User: What surface does this nanobody cover on its target, a CHAD domain-containing protein from Burkholderiaceae?

Target: METELSQRLAKALRRCASHRQLLTYQRFHSLCDKGVPLVQRYAALESAVQTLGDLHDIDYGVLLALDSGLPGTEFFQRYLRYRHNEYVMSMGDPKYQRQTLARKKALVARERARVYAHARGTEERRAKTVMAA

Starting nanobody: QVQLVESGGGMVQPGGSLRLSCAASGFTFSDNVLSWVRRAPGKGPEWVSTIFPSPDDTSYAESVEGRFTISRDNAKNTLYLQMNSLKPEDTALYYCAKDAHPYRSSGLAYWGQGTQVTVSS

The predicted pose of the binder on its target:
């Protein structure tokens, strides 16, 4: 059962995806009720991204952005967990190879493009349903 | 470049008080989540407290709730930790952290050098 916070985060991420925008971590936290512990906020974020897509294929959490423009460590760890082979092909094996900034940027840019395309496909299906009704 | 400088540590008796400060530069202080983390001798890092961009949005480890108060002064780019009713188990090196995430497995967070707090008779 999804929480109200998880649903709110999913809505925010879907909106960012539809407008080809990013969600800052500051805005992510502003969507949380005051006093909610950090662990619970990230648990709700993971629940939200699982609602938005199959993590073996797509991760809407890539739209979160630190001051660097990149998502935080939680995104990369989730990517490694669900898409290990794709991660290694892009980033190198974390046991043996450097996780360079250039490789992080490339992986993130590719995943953001996937998310924006996924959201556009969803909007097209909804538009066809409304027209058919 | 991000810089975090902790100060205000020292030696106090059980039941005493200290106020830690963290001077921050190199980022937009008011927009960021900031945390205090401590490391006792021979132990790994332990999360203490977090303050969010809204100053009344705070969270505490159970072991310090009611005794410690996190606060921020956005005009001075300074994070504070008021520590009251100190106990020997609060003895640790205290760090100010930016971008601390609960899922970090290795240190990519920006951390200061730490300030030592020692609580002993």
């Amino acid at each position: 059962m999804e929480t109200e916070l998880s649903q709110r985060l999913a809505k925010a991420l879907r909106r960012c995806a539809s407008h080809r925008q990013l969600l800052t971590y500051q805005r992510f936290h502003s969507l949380c009720d005051k006093g909610v512990p950090l662990v619970q906020r990230y648990a709700a974020l993971e629940s939200a991204v699982q609602t938005l897509g199959d993590l073996h294929d797509i991760d809407y959490g890539v739209l979160l952005a630190l001051d660097s423009g990149l998502p935080g460590t939680e995104f990369f760890q989730r990517y490694l967990r669900y898409r290990h082979n794709e991660y290694v092909m892009s980033m190198g094996d974390p046991k043996y190879q450097r996780q360079t900034l250039a490789r992080k940027k490339a992986l993130v840019a590719r995943e953001r493009a996937r998310v924006y395309a996924h959201a556009r496909g969803t909007e097209e299906r909804r538009a066809k349903t409304v027209m058919a009704a | 470049q991000v810089q975090l400088v902790e100060s205000g540590g020292g030696m106090v008796q059980p039941g005493g008080s200290l106020r830690l400060s963290c001077a921050a530069s190199g980022f937009t202080f008011s927009d960021n989540v900031l945390s205090w983390v401590r490391r006792a001798p021979g132990k790994g890092p332990e999360w203490v407290s977090t303050i969010f961009p809204s100053p009344d949005d705070t969270s505490y480890a159970e072991s310090v709730e009611g005794r410690f108060t996190i606060s921020r002064d956005n005009a001075k780019n300074t994070l504070y930790l008021q520590m009251n009713s100190l106990k020997p188990e609060d003895t640790a090196l205290y760090y100010c952290a930016k971008d601390a995430h609960p899922y970090r497995s290795s240190g990519l967070a920006y951390w200061g050098q730490g300030t030592q707090v020692t609580v002993s008779s």

Expert: It covers helical surface around target Q26, H29, L38, R41 and Y42, plus the loop carrying K34 and G35. Binder V33 in CDR1, F52 in CDR2 and P102 in CDR3 rest on the helices, while binder D56 and D57 pair with target K34 and R41. Numbering is sequential along each chain, without an antibody scheme. All structures and outcomes here are computed, and none is confirmed by experiment.

User: Does the binder's S54F variant bind more tightly than the starting design?

Expert: No, it is predicted to bind far less tightly. S54 in CDR2 only grazes target K34, and with phenylalanine no reliable binding pose emerges. The loop may have no room for a ring.

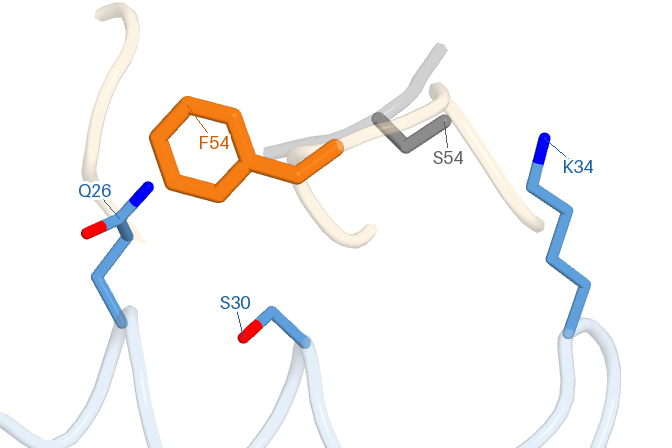
S54F is overlaid on the earlier pose, with the old side chain gray, the new one orange, and target Q26, S30 and K34 blue. Only one of the repeated predictions is pictured each time, with dashes for its possible hydrogen bonds; a bond that most other predictions lack is treated as absent in the text.

User: Is the interaction likely to be reinforced by Y103W?

Expert: No, it is predicted to stay about the same, so tyrosine remains. Y103 in CDR3 just brushes target V39, and tryptophan finds no lasting contact, suggesting that neither ring contributes much in this pose.

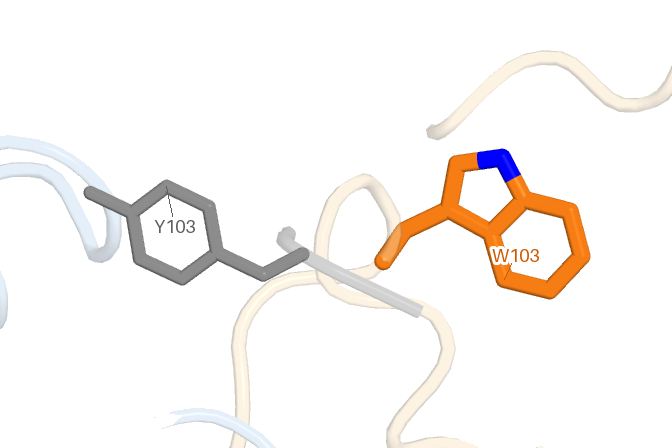
Y103W is shown with the old binder overlaid on the new pose and no target residue near enough to draw.

User: Does V33Q make the association less stable?

Expert: Yes, the modelled association is far less stable. V33 lies against target H29, whereas the glutamine variant cannot be placed with confidence. A longer, polar side chain probably fits this spot poorly.

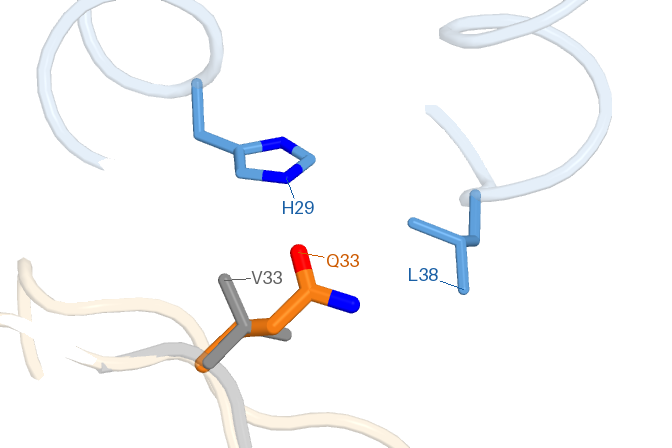
V33Q is overlaid on the earlier pose beside target H29 and L38.

User: Does N32D make the binder stick better?

Expert: No, predicted binding is worse. N32 in CDR1 lightly touches target D67, and the variant has no dependable pose. Repulsion between the two aspartates is a plausible cause.

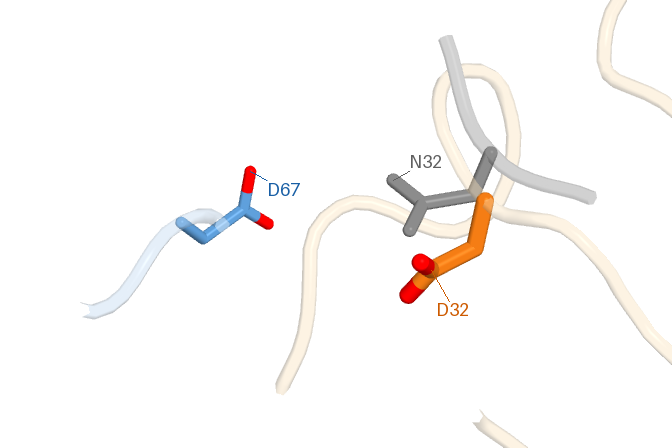
N32D is shown beside target D67.

User: Tell me whether D57G affects binding.

Expert: It seems to: predicted binding weakens greatly. D57 lies against target K34, hydrogen-bonds to the G35 backbone and forms a salt bridge with R41. Glycine has no side chain to do this work, which may explain why no convincing pose remains.

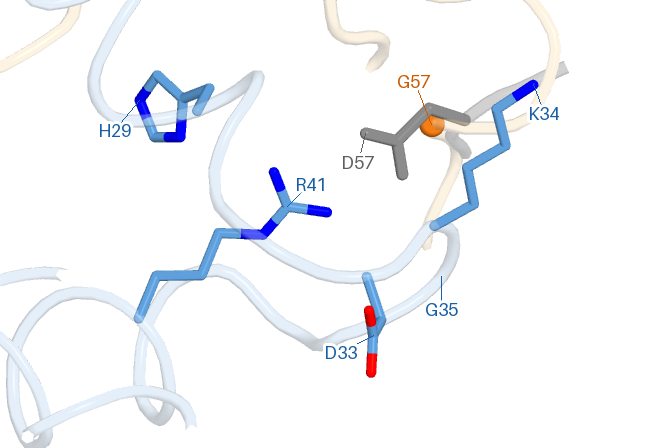
D57G is overlaid on the earlier pose near target K34, G35 and R41.

User: Does the F52Y variant bind more tightly?

Expert: No, far less tightly in the prediction. F52 nestles among target H29, L38 and R41, while tyrosine leaves the pose uncertain. Its added hydroxyl may crowd the site or be buried without a partner.

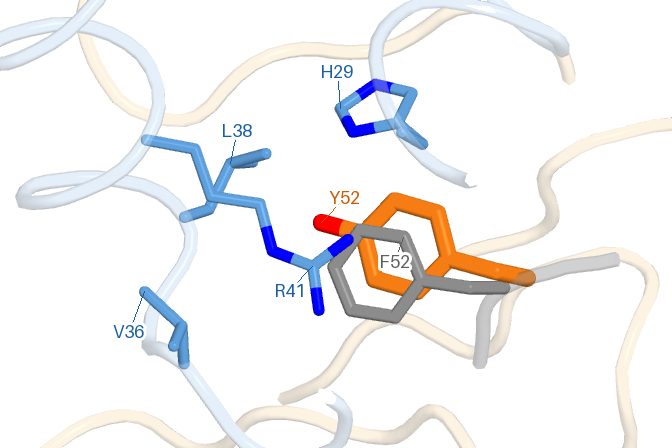
F52Y is shown among target H29, V36, L38 and R41.

User: Is A100E likely to reinforce the interaction?

Expert: Yes, it is predicted to, and this becomes the best design so far. A100 in CDR3 hardly reaches target L38, whereas E100 hydrogen-bonds through its backbone to target T73. The pose shifts: binder T28 meets target D67, and binder D31 hydrogen-bonds to target Q26 while approaching the like charge of D67. Since E100's bond uses the backbone, the gain may owe more to repositioning than to a contact made by its charge.

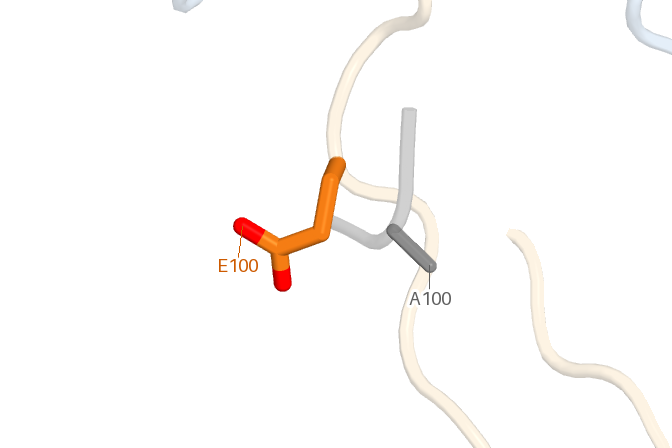
A100E is shown with no target residue close enough to draw.

User: With A100E carried forward, does P102V make the association less stable?

Expert: No, the computed association becomes far more stable, and the substitution is kept. P102 rests on target L38 and Y42, while valine sits against T73. Binder D99 now packs against target Y42, and binder N32 and H101 gain hydrogen bonds to target D67 and Y25, respectively. Binder T28 and P53 lose their packing on target D67 and H29, and E100's bond to T73 gives way to one between both backbones. Removing proline's rigid ring plausibly lets CDR3 settle into a better fit.

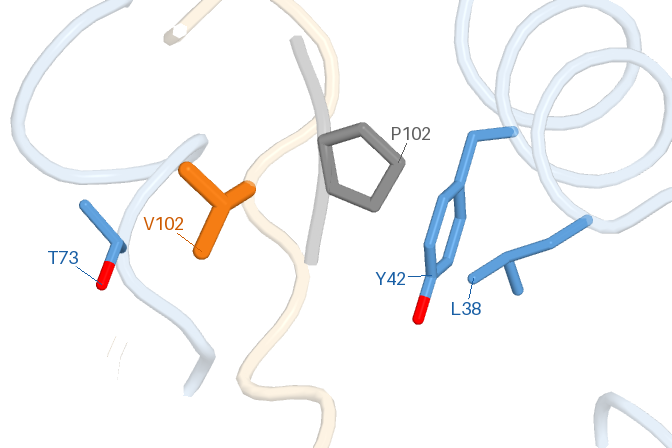
P102V is shown with target L38, Y42 and T73.

User: Does adding D31Y to A100E+P102V make the binder stick better?

Expert: No, it makes predicted binding worse. D31 in CDR1 sits near the like charge of target D67, and tyrosine only skims Q26 and D67. Binder S59 gains contact with target G35, but the N32 and H101 hydrogen bonds to target D67 and Y25 disappear. Those losses may outweigh any relief from repulsion.

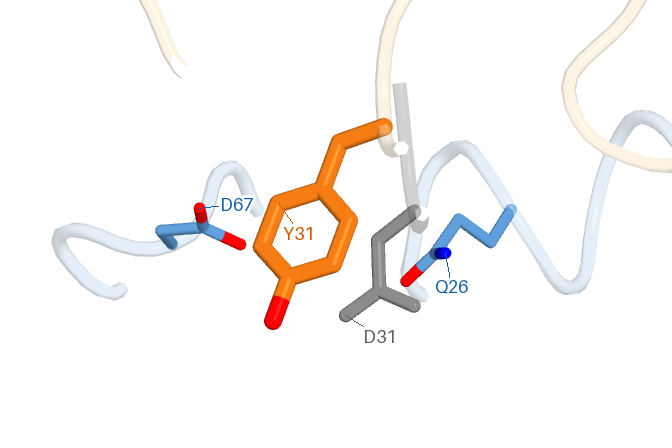
D31Y is shown beside target Q26 and D67.

User: Tell me whether R104S affects binding.

Expert: It seems to: modelled binding weakens. R104 in CDR3 forms a salt bridge with target E46, despite lying near positive R81, while serine merely grazes V39. Binder T28, P53 and H101 pick up contacts, but the N32 bond goes, as does H101's hold on target Y25 and E74. The salt bridge may help position the whole loop.

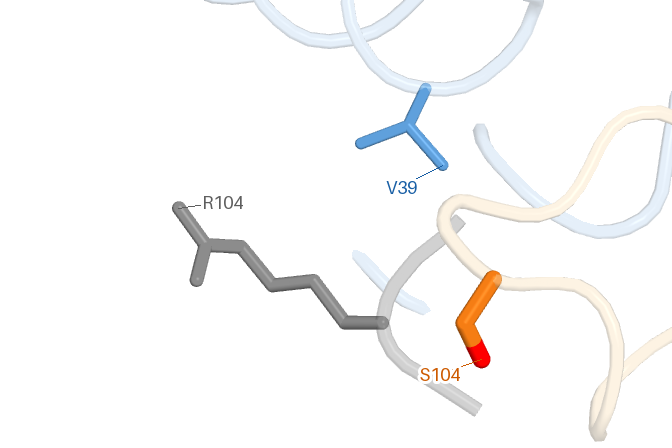
R104S is shown near target V39, with the old binder overlaid on the new pose.

User: Does the R104Y variant bind more tightly than the best design so far?

Expert: No, it is expected to bind less tightly. Tyrosine gives up the bridge to target E46 and scarcely reaches V39. The same N32 and H101 contacts vanish, though binder T28 gains a hydrogen bond to target D67. Bulk apparently cannot replace the charge.

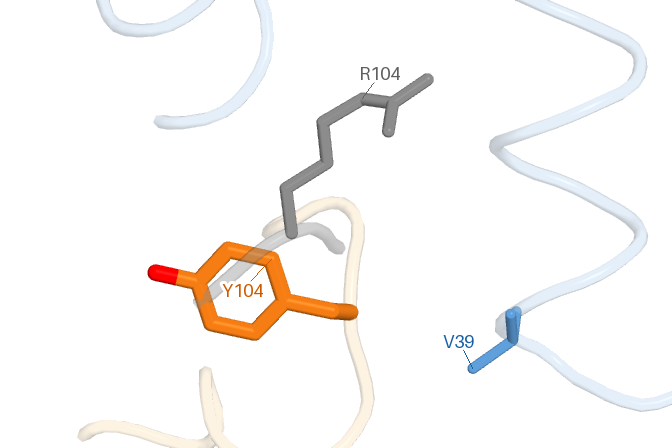
R104Y is shown near target V39, with the old binder overlaid on the new pose.

User: Is the interaction likely to be reinforced by D57W?

Expert: No, it is predicted to be severely undermined. Aspartate's contacts with target K34, G35 and R41 give way to an unresolved pose. A large, neutral ring seems ill suited to this polar, positively charged spot.

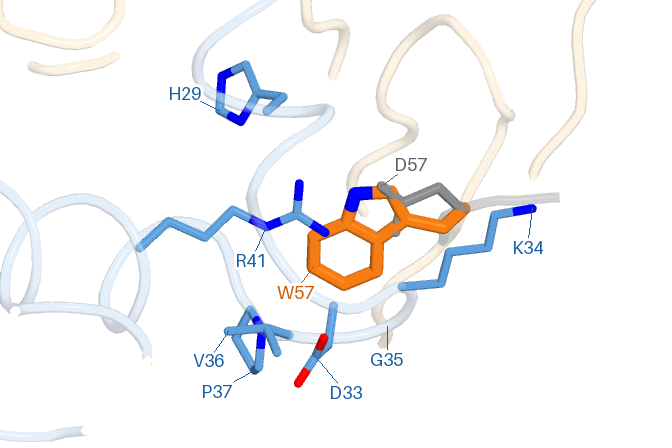
D57W is overlaid on the earlier pose near target K34, G35 and R41.

User: Does D57I make the association less stable?

Expert: Yes, far less stable in the prediction. Isoleucine is nearer aspartate's size, yet it also yields no trustworthy pose. Its side chain can neither pair with target R41 nor hydrogen-bond to G35, so the missing chemistry probably matters.

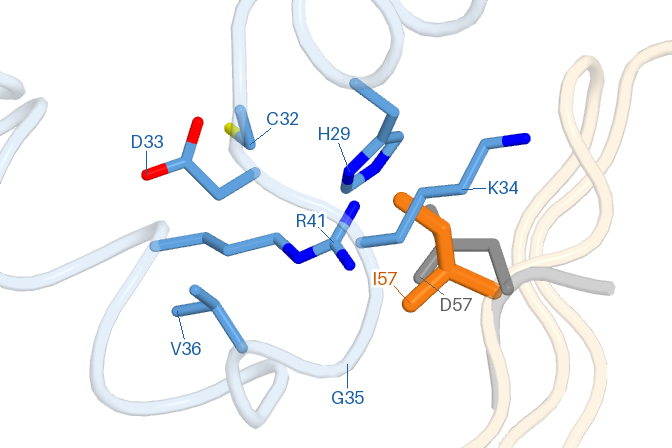
D57I is overlaid on the earlier pose near target K34, G35 and R41.

User: Does Y103R make the binder stick better?

Expert: No, predicted binding is far worse. In the best design so far, Y103 lies across target Y42, A43, E46 and E74, and arginine keeps only E46. Binder H101 trades packing on target Y42 for a hydrogen bond and touches L66, while its bond to target Y25 and the N32 bond are lost. The ring, peripheral at the Y103W step, now seems to supply a broad face that arginine cannot match.

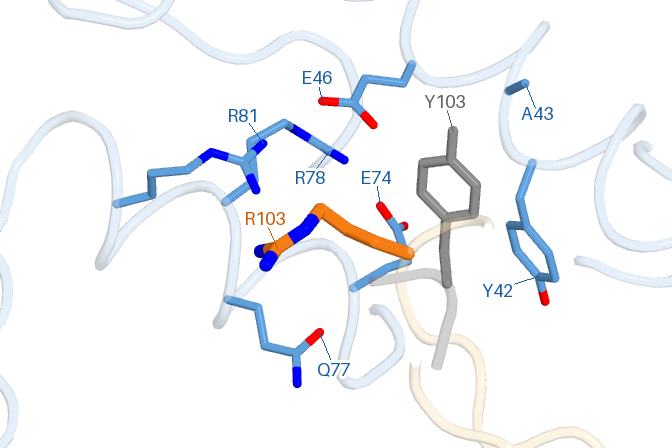
Y103R is shown with target residues including Y42, A43, E46 and E74.

User: Tell me whether D57E affects binding.

Expert: It seems to: computed binding weakens sharply. Glutamate keeps the contact with target K34 and the R41 salt bridge, but loses the hydrogen bond to the G35 backbone. Binder D56 and D99 stop packing against target K34 and L38, while binder E100 reaches target L66. Charge alone appears insufficient, and aspartate's shorter reach probably matters too.

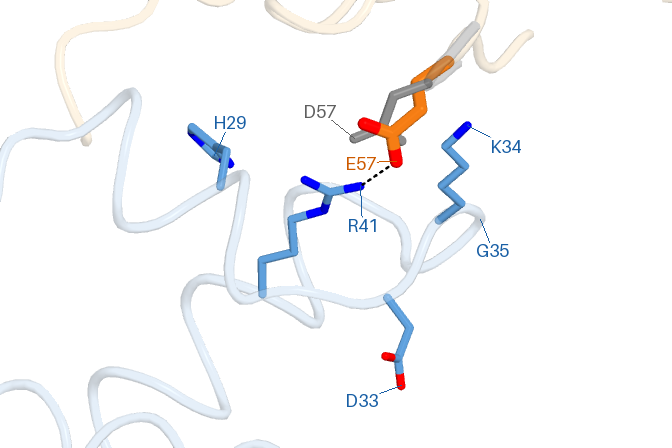
D57E is shown near target K34, G35 and R41.

User: Does the V33F variant bind more tightly?

Expert: No, it is modelled to bind far less tightly. V33 now sits against target H29 and L38, and phenylalanine leaves no credible pose. As glutamine also fares badly, limited space is a likelier shared cause than polarity.

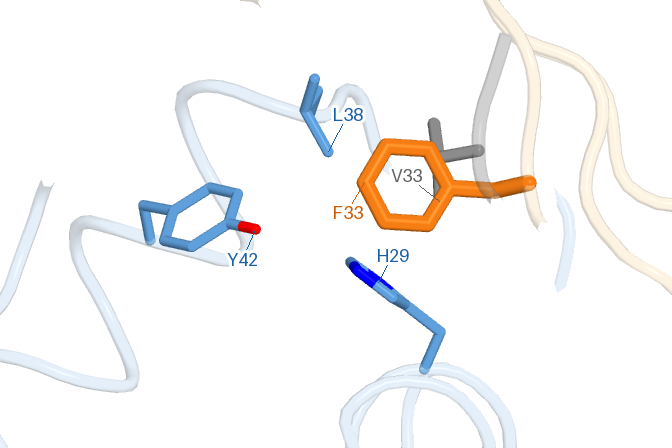
V33F is shown with target H29, L38 and Y42.

User: Is R104Q likely to reinforce the interaction?

Expert: No, it is predicted to undermine it. Glutamine loses the bridge to target E46 and only brushes Q77. Binder H101 gains target L66 but loses its Y25 bond and E74 packing, and the N32 bond goes again. Like serine and tyrosine, glutamine is neutral, which points to the value of the positive charge.

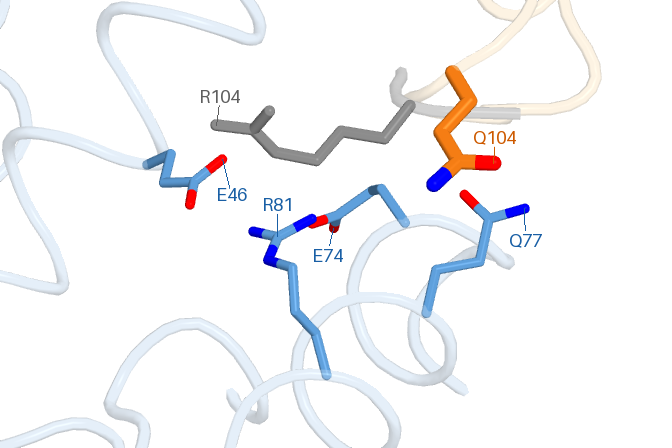
R104Q is shown with target E46, E74, Q77 and R81.

User: Which design comes out best overall?

Expert: A100E+P102V, which is predicted to bind far better than the start, with moderate confidence in its modelled interface.

Its sequence: QVQLVESGGGMVQPGGSLRLSCAASGFTFSDNVLSWVRRAPGKGPEWVSTIFPSPDDTSYAESVEGRFTISRDNAKNTLYLQMNSLKPEDTALYYCAKDEHVYRSSGLAYWGQGTQVTVSS

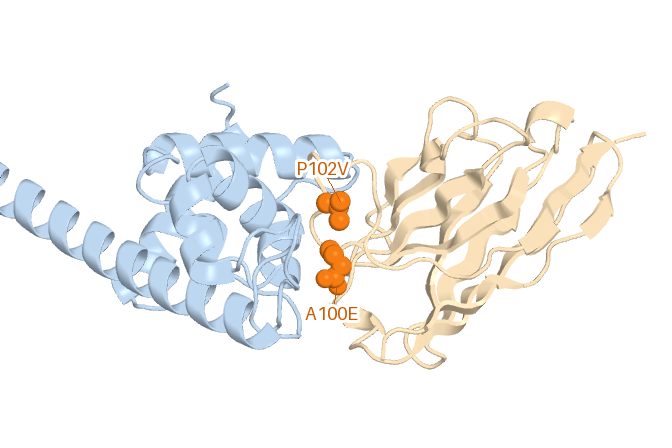
The whole complex shows the target in pale blue and the binder in pale orange, with the A100E and P102V side chains as orange spheres.

User: What does this target want from a binder?

Expert: The predictions favor closely fitted hydrophobic side chains against target H29 and L38: a compact valine at binder position 33 and phenylalanine at 52. They favor aspartate at binder 57, where it reaches both target R41 and the G35 backbone.

In CDR3, they favor glutamate at 100 and valine in place of proline at 102, both beside target T73. In that setting, binder 103 is best served by an aromatic ring over target Y42 and A43, and binder 104 by a positive charge facing target E46. Hydrogen bonds from binder N32 and H101 to target D67 and Y25 accompany the best pose and vanish in several poorer variants.

They argue against enlarging binder 33, 52 or 54, putting tyrosine at 31 or an acid at 32, neutralizing 104, or replacing D57, even with glutamate.